# Shaping a nanobody against 2-isopropylmalate synthase

The target is 2-isopropylmalate synthase from Schaalia cardiffensis, and the sequence used may be just one domain of it. The site spans helices and adjoining loops, with acidic side chains around a hydrophobic patch.

Target sequence: MGSIAELLGYSLTSEEPEDTHTRAQEDSDRIRETAMAAVLDETPLEPEAARANLRLVEDLDLDDLVLYAIIARIEHELHIQIPDASIGEWTTMEDLLTGVEAATR

Starting nanobody: EVQLLESGGGEVQPGGSLRLSCAASGFTFSIYSMSWYRQAPGKQREWVSVIFSGGGTKYAESVKGRFTISRDNAKNTLYLQMSSLRAEDTAVYYCAKENFFGDEPSNYWGQGTLVTVKP

Structure prediction before any mutation:
């Protein structure tokens, strides 16, 4: 039997407390890892060159088709929807990562 | 606190196979991308392969079709299956926890395991 508490998050149903600093870091890292993996999978970029300051168009050579394929994958995996207006403002990988993270809240 | 311990290196003839392992501890293994790198004597370190937290993989061109990266999240272990080994594959192989975000580079590295392909 599912409950509203289970839908809202696991902290309400957890029997043992976890280190809140480690949990918060892991939640953010999980979100960012999902987004970064989607980008790396769809581009020829090698992992050691993957930096937050890379520009989406100029450095990663993303056109709209590839960008929206990446976004659709992220939306599916994280169960979120990212407003088109937000996407249009992104210029760097950090913008993308920050925007994805914001959409999970 | 992050600890990575490579094993499985050794001496092998050209065309042979080896399987490297990397035991990981001190972090939640399953949520991070993991890589293999290698360094031959007198050369710069080079990236070999990555496996993402979701299971996708990428390979350096020099090892495509010959090496296979995999992970077992239940055992906190990363693997590299090497086949059709060549003399140029001789190197110390390093396991790495990738960090694709923020300040560069903050990868964590193991001690390495030596692979020698004997002519």
């Amino acid at each position: 039997m599912g409950s509203i508490a289970e839908l809202l998050g696991y902290s309400l149903t957890s029997e043992e407390p976890e280190d809140t600093h480690t949990r918060a870091q892991e939640d953010s890292d999980r979100i960012r890892e999902t987004a970064m993996a989607a980008v790396l999978d769809e581009t020829p970029l090698e992992p050691e060159a993957a930096r937050a300051n890379l520009r989406l168009v100029e450095d990663l050579d993303l056109d709209d088709l590839v960008l929206y394929a990446i976004i659709a994958r992220i939306e599916h995996e994280l169960h979120i929807q990212i407003p088109d207006a937000s996407i249009g403002e992104w210029t760097t990988m950090e913008d993308l990562l920050t925007g994805v993270e914001a959409a999970t809240r | 606190e992050v600890q990575l311990l490579e094993s499985g290196g050794g001496e092998v003839q050209p065309g042979g196979s080896l399987r490297l392992s990397c035991a990981a501890s001190g972090f939640t293994f399953s949520i991070y991308s993991m890589s293999w790198y290698r360094q031959a004597p007198g050369k710069q370190r080079e990236w070999v392969s990555v496996i993402f937290s979701g299971g996708g993989t990428k390979y350096a061109e020099s090892v495509k079709g010959r090496f296979t990266i995999s992970r077992d999240n239940a055992k906190n272990t990363l693997y590299l299956q090497m086949s059709s080994l060549r003399a140029e594959d001789t190197a110390v192989y390093y396991c790495a926890k990738e960090n694709f975000f923020g300040d560069e580079p903050s990868n964590y590295w193991g001690q390495g395991t030596l692979v020698t392909v004997k002519p």

Structures and outcomes are all computed, with each mutant judged on its modelled interface rather than by experiment. Each is made from, and compared with, the best design so far, called the working design. Numbering is sequential along each chain, not by an antibody scheme.

## The CDR1 and CDR2 loops

What happens on mutating the binder's Phe52 to Ala, removing a CDR2 ring that rests on target Ala37, Leu40 and Asp41? The mutant ranks about the same and is not kept. Ala52 only grazes Ala37, so the ring's packing seems to add little at this stage.

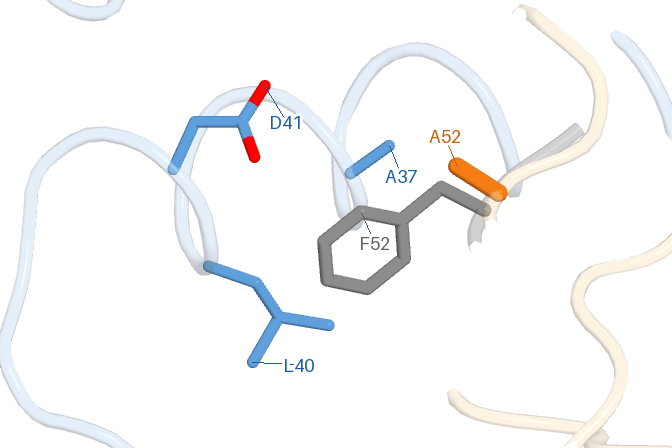
Phe52 to Ala, with the old side chain in gray, the new one in orange, and target Ala37, Leu40 and Asp41 in blue. In every panel, a dashed line is a polar contact in that particular model; a bond that most other predictions lack is treated as absent in the text.

How about Ile31 to Arg with Ser33 to His? In CDR1, Ile31 lies against target Glu26 and Arg30, while Ser33 hydrogen-bonds to target Glu33 through both backbone and side chain. Predicted affinity is far lower, and the nanobody cannot be placed reliably. Arginine may repel Arg30, or histidine may crowd Glu33, but the effects cannot be separated.

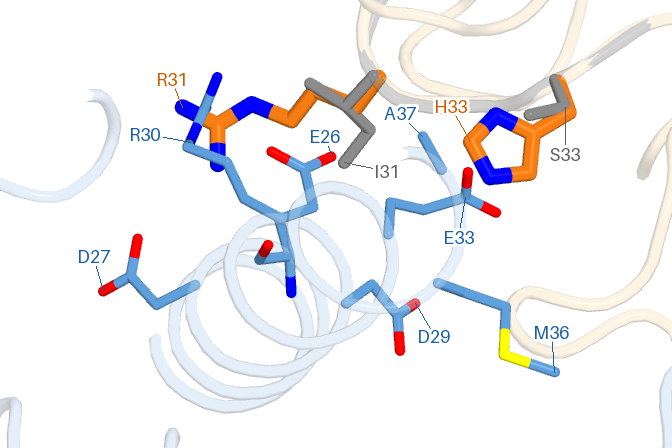
Ile31 to Arg and Ser33 to His, laid onto the earlier pose near target Glu26, Arg30 and Glu33.

What if Ser33 to Leu is paired with Lys58 to Val? This replaces the hydroxyl bonded to target Glu33 and a CDR2 amine bonded to the backbone of target Leu40 and Thr43. The mutant ranks far worse, with no trustworthy pose. Neither new side chain can form hydrogen bonds, so either loss could be responsible.

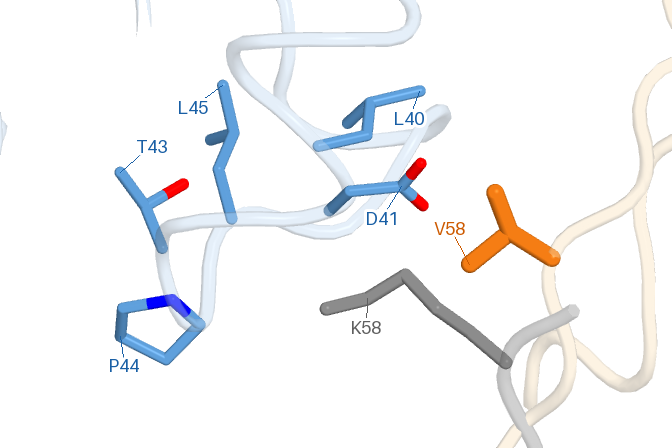
Lys58 to Val beside target Leu40, Thr43 and Leu45.

And Lys58 to Phe alone, exchanging those bonds to the target backbone for a ring? This is predicted to impair binding. Phe58 settles against target Leu40, Asp41 and Pro47 in a shifted pose, where binder Phe52 reaches target Met36 and binder Phe100 leaves Leu40. Packing apparently cannot replace an amine that donates to backbone carbonyls.

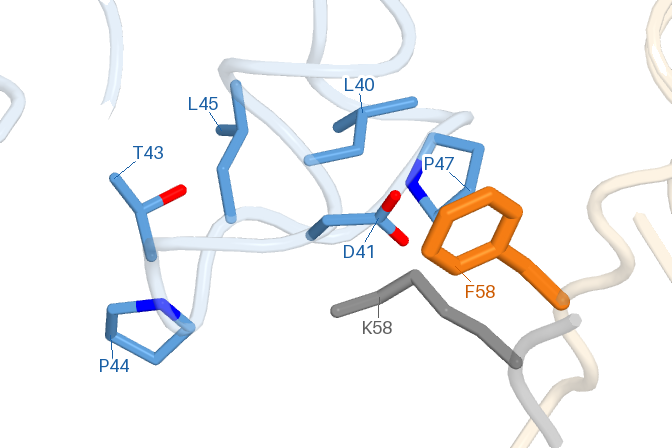
Lys58 to Phe among target Leu40, Asp41, Thr43 and Pro47.

What comes of Ser53 to Tyr, at a CDR2 position that only brushes target Glu33? Predicted affinity is essentially unchanged, and serine stays. Tyr53 leans on target Arg30 and Glu33, but contact with such flexible, charged side chains may be worth little.

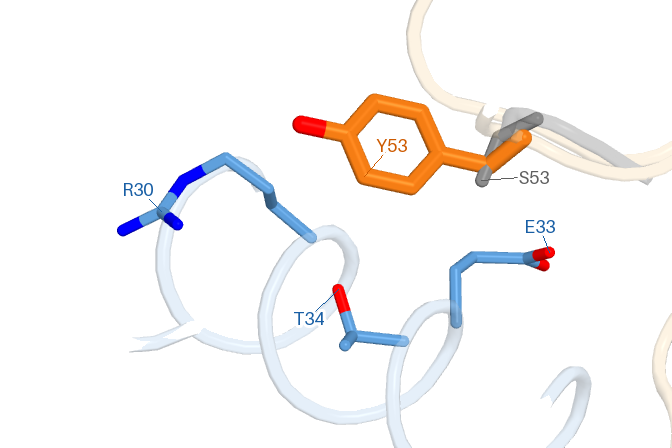
Ser53 to Tyr near target Arg30, Glu33 and Thr34.

How does Tyr32 to Asn fare, given that this CDR1 tyrosine both touches and hydrogen-bonds to target Asp29? It ranks worse. Asn32 makes no lasting contact, although binder Tyr37 now meets target Glu48. Asparagine is probably too short to reach Asp29.

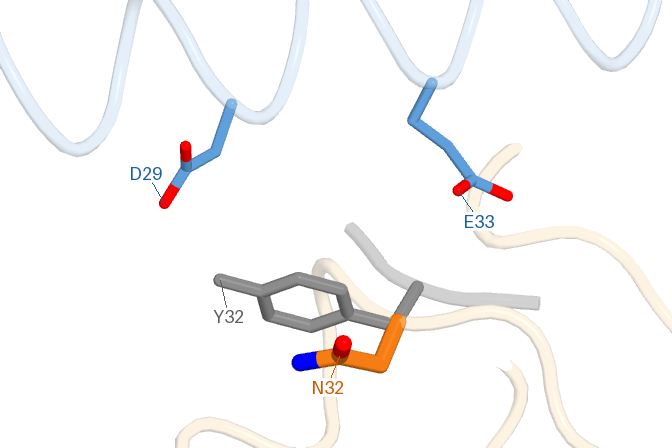
Tyr32 to Asn facing target Asp29 and Glu33.

## CDR3 and the hydrophobic patch

What follows from Phe100 to Glu with Phe101 to Gln? Binder Phe100 sits among target Met36, Leu40, Pro47 and Ala50, and Phe101 lies along target Arg32, Glu33 and Met36. The pair is predicted to impair binding severely, and no dependable pose emerges. Polar side chains likely cover this patch poorly, and glutamate adds negative charge near an acidic surface.

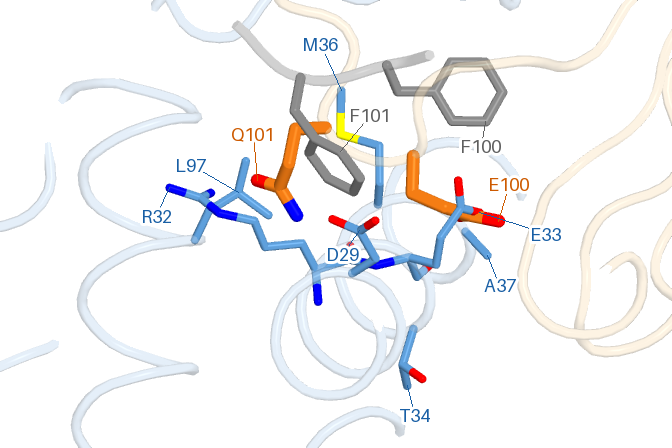
Phe100 to Glu and Phe101 to Gln, laid onto the earlier pose by target Arg32, Glu33 and Met36.

What about Phe101 to Tyr, adding a hydroxyl to the ring on target Arg32, Glu33 and Met36? The ranking hardly moves, and phenylalanine is retained. The pose shifts and Tyr101 rests on target Asp29 and Arg32, perhaps trading the old contacts for comparable ones.

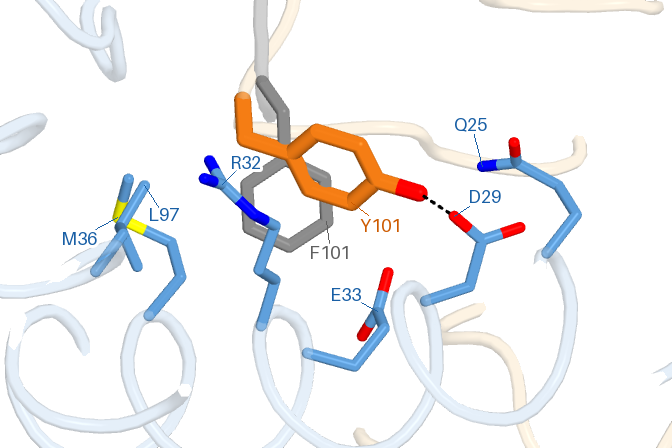
Phe101 to Tyr with target Asp29, Arg32, Glu33 and Met36.

And Phe100 to Trp, enlarging the ring that meets target Met36, Leu40, Pro47 and Ala50? Predicted affinity is higher, and this becomes the working design. Trp100 keeps those contacts and hydrogen-bonds to the backbone of Pro47, while binder Tyr37 picks up target Glu48. The indole probably suits the patch because it combines a broad nonpolar face with an NH donor.

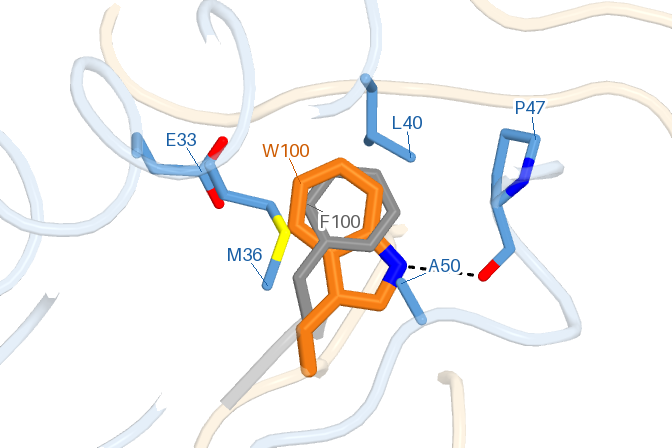
Phe100 to Trp amid target Met36, Leu40, Pro47 and Ala50.

## CDR2 and its neighbours

What do Phe52 to Tyr and Ser106 to Asp do together? Binder Phe52 now touches target Ala37 and Leu40, while Ser106 in CDR3 has no persistent contact. The mutant ranks better, and both mutations are carried forward. Tyr52 touches the same residues and Asp106 stays off the target, so the contacts neither explain the gain nor assign it to one mutation.

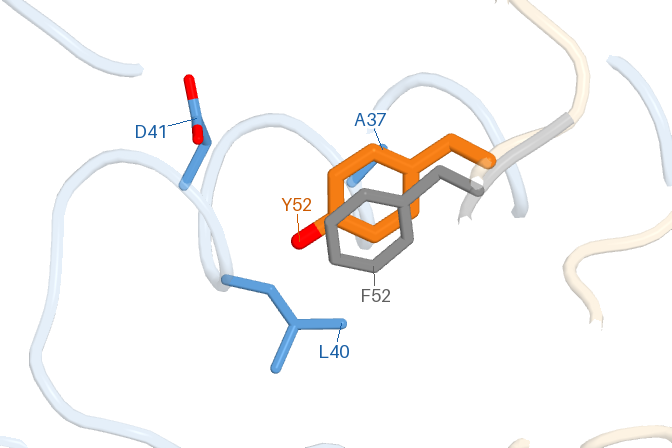
Phe52 to Tyr next to target Ala37, Leu40 and Asp41.

What is the effect of Ser53 to Gly, deleting the side chain that skims target Glu33? It is predicted to improve binding and joins the working design. Gly53 has no stable contact itself, but binder Ile31 reaches target Asp29, and the backbone of binder Trp47 bonds to target Glu48. Since bulky tyrosine is tolerated here earlier, added backbone freedom is a likelier reason than relief of crowding.

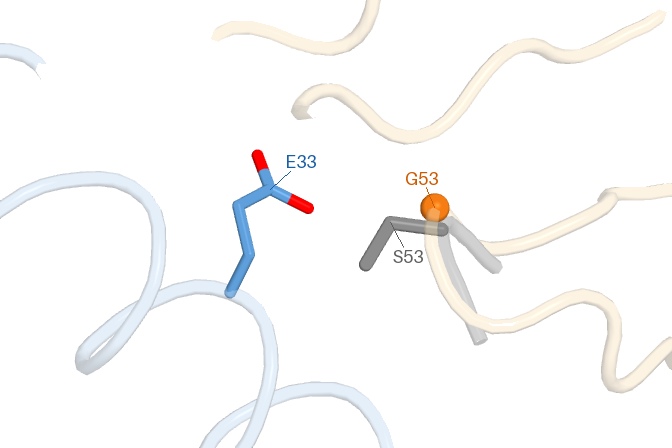
Ser53 to Gly near target Glu33.

How does Ser33 to Lys fare, with a positive charge replacing the hydroxyl bonded to target Glu33? It ranks far worse. Lys33 keeps the backbone bond to Glu33 but forms no salt bridge, lying against target Leu40 instead. The pose shifts, parting binder Trp47 from target Glu48 and costing binder Lys58 its packing on Leu40. The position seems to need a small polar residue, consistent with the histidine and leucine double mutants.

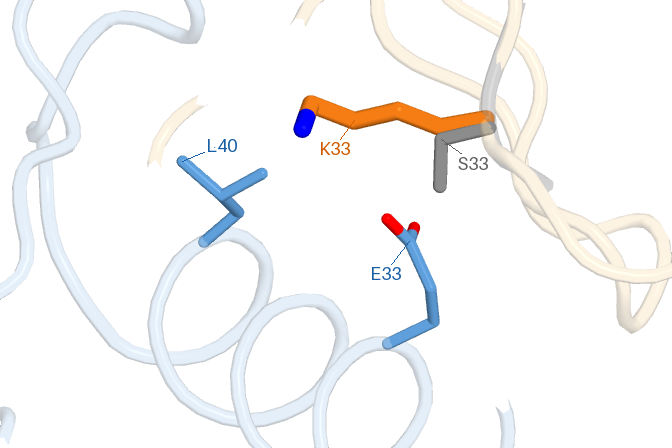
Ser33 to Lys with target Glu33 and Leu40.

What about Tyr52 to Ile? In the working design, this tyrosine covers target Ala37, Leu40 and Asp41, and now hydrogen-bonds to Asp41 too. Predicted affinity is much lower. Ile52 reaches only Ala37, and binder Ile31, Tyr32 and Trp47 all shed contacts. Gains elsewhere, including a salt bridge from binder Lys58 to Asp41, apparently cannot compensate.

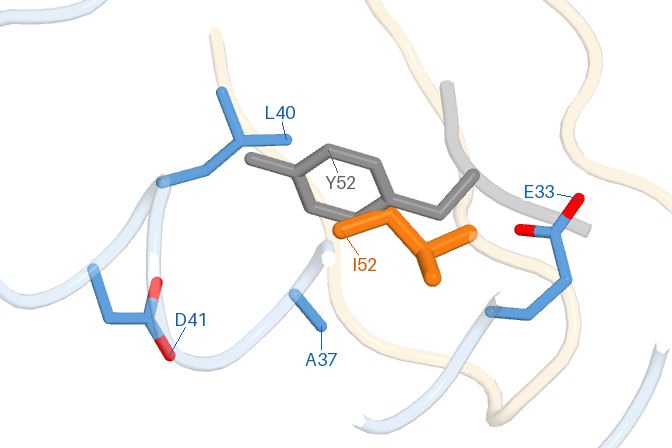
Tyr52 to Ile beside target Ala37, Leu40 and Asp41.

And Tyr52 to Gly, taking away both that packing and the bond to target Asp41? The mutant ranks worse, and Gly52 loses touch with the target. Given that alanine matches phenylalanine earlier, tyrosine's value may lie in its hydroxyl. Isoleucine's larger penalty may reflect an awkward branched shape.

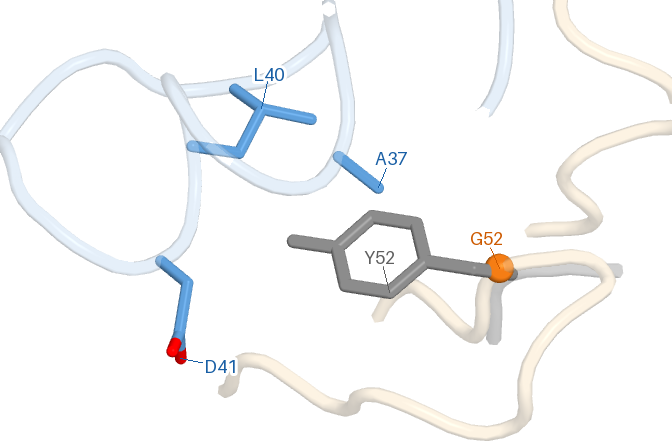
Tyr52 to Gly opposite target Ala37, Leu40 and Asp41.

## Along the target helix bearing Asp29 and Glu33

What does Phe101 to Tyr do in this working design, where the ring contacts target Arg32, Glu33, Met36 and Leu97? This time it is predicted to impair binding. Tyr101 stays on Arg32 and Glu33 and hydrogen-bonds to the latter, but leaves Met36 and Leu97, while binder Trp100 loses Glu33. The hydroxyl may cost more now that the ring has Leu97 to lose.

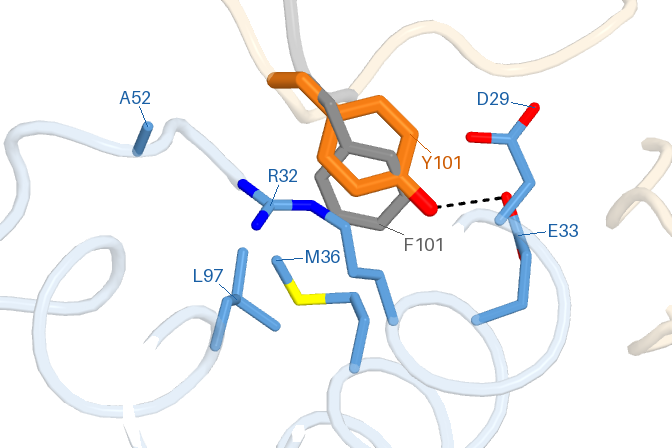
Phe101 to Tyr among target Arg32, Glu33, Met36 and Leu97.

What if Tyr32 to Asn comes with Glu98 to Ser? Binder Tyr32 bonds to target Asp29 and lies against it and Glu33, while Glu98 in CDR3 just grazes target Pro47. The mutant ranks far worse. Asn32 scarcely reaches Glu33, and Ser98 holds no contact. Binder Pro105 gains a backbone bond to target Arg51, but binder Trp47 loses target Glu48 and binder Lys58 stops packing against target Leu40. Losing tyrosine probably contributes, as it does alone, though Ser98's share is unknown.

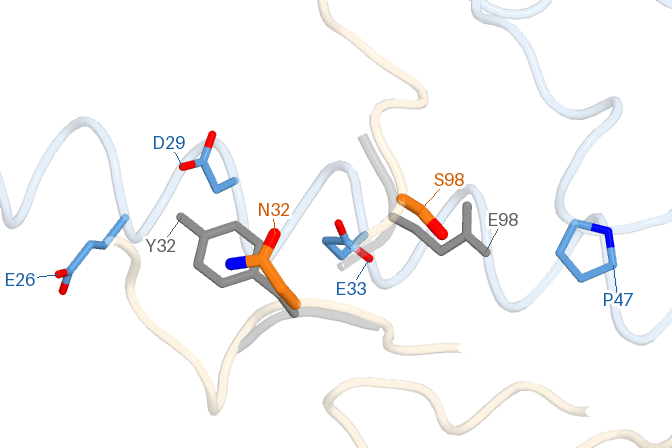
Tyr32 to Asn and Glu98 to Ser with target Asp29, Glu33 and Pro47.

## The whole interface

The best design carries Phe52 to Tyr, Ser53 to Gly, Phe100 to Trp and Ser106 to Asp. It ranks far better than the start, and its interface is predicted with confidence.

Final nanobody: EVQLLESGGGEVQPGGSLRLSCAASGFTFSIYSMSWYRQAPGKQREWVSVIYGGGGTKYAESVKGRFTISRDNAKNTLYLQMSSLRAEDTAVYYCAKENWFGDEPDNYWGQGTLVTVKP

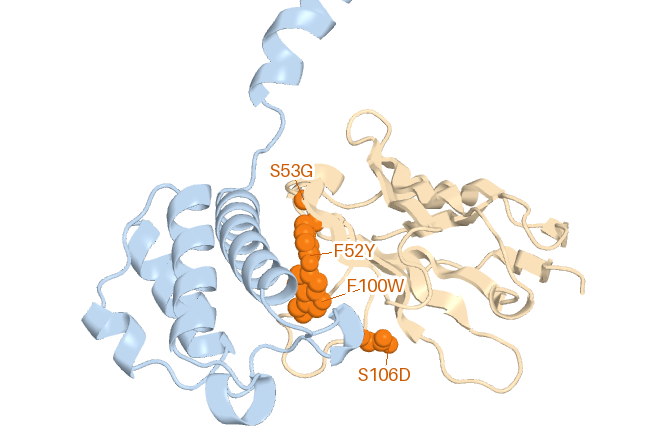
The final complex, with the target in pale blue, the binder in pale orange and the mutated side chains as orange spheres.

What does this target want from a binder? The predictions favor aromatic CDR3 residues on the hydrophobic patch: Trp100 over target Met36, Leu40, Pro47 and Ala50, and Phe101 against target Met36 and Leu97. Around them, they favor hydrogen-bond donors of suitable reach, with binder Tyr32, Ser33 and Tyr52 meeting target Asp29, Glu33 and Asp41 respectively, and binder Lys58 meeting the target backbone. Binder Trp47 and Val50 rest on target Pro47, though neither is varied.

Glycine is preferred at binder position 53, while Asp106 has no separately shown benefit. The predictions argue against bulk at 33, even with a complementary charge, and against asparagine at 32, isoleucine or glycine at 52, hydrophobic residues at 58, and polar replacements for the pair of CDR3 rings.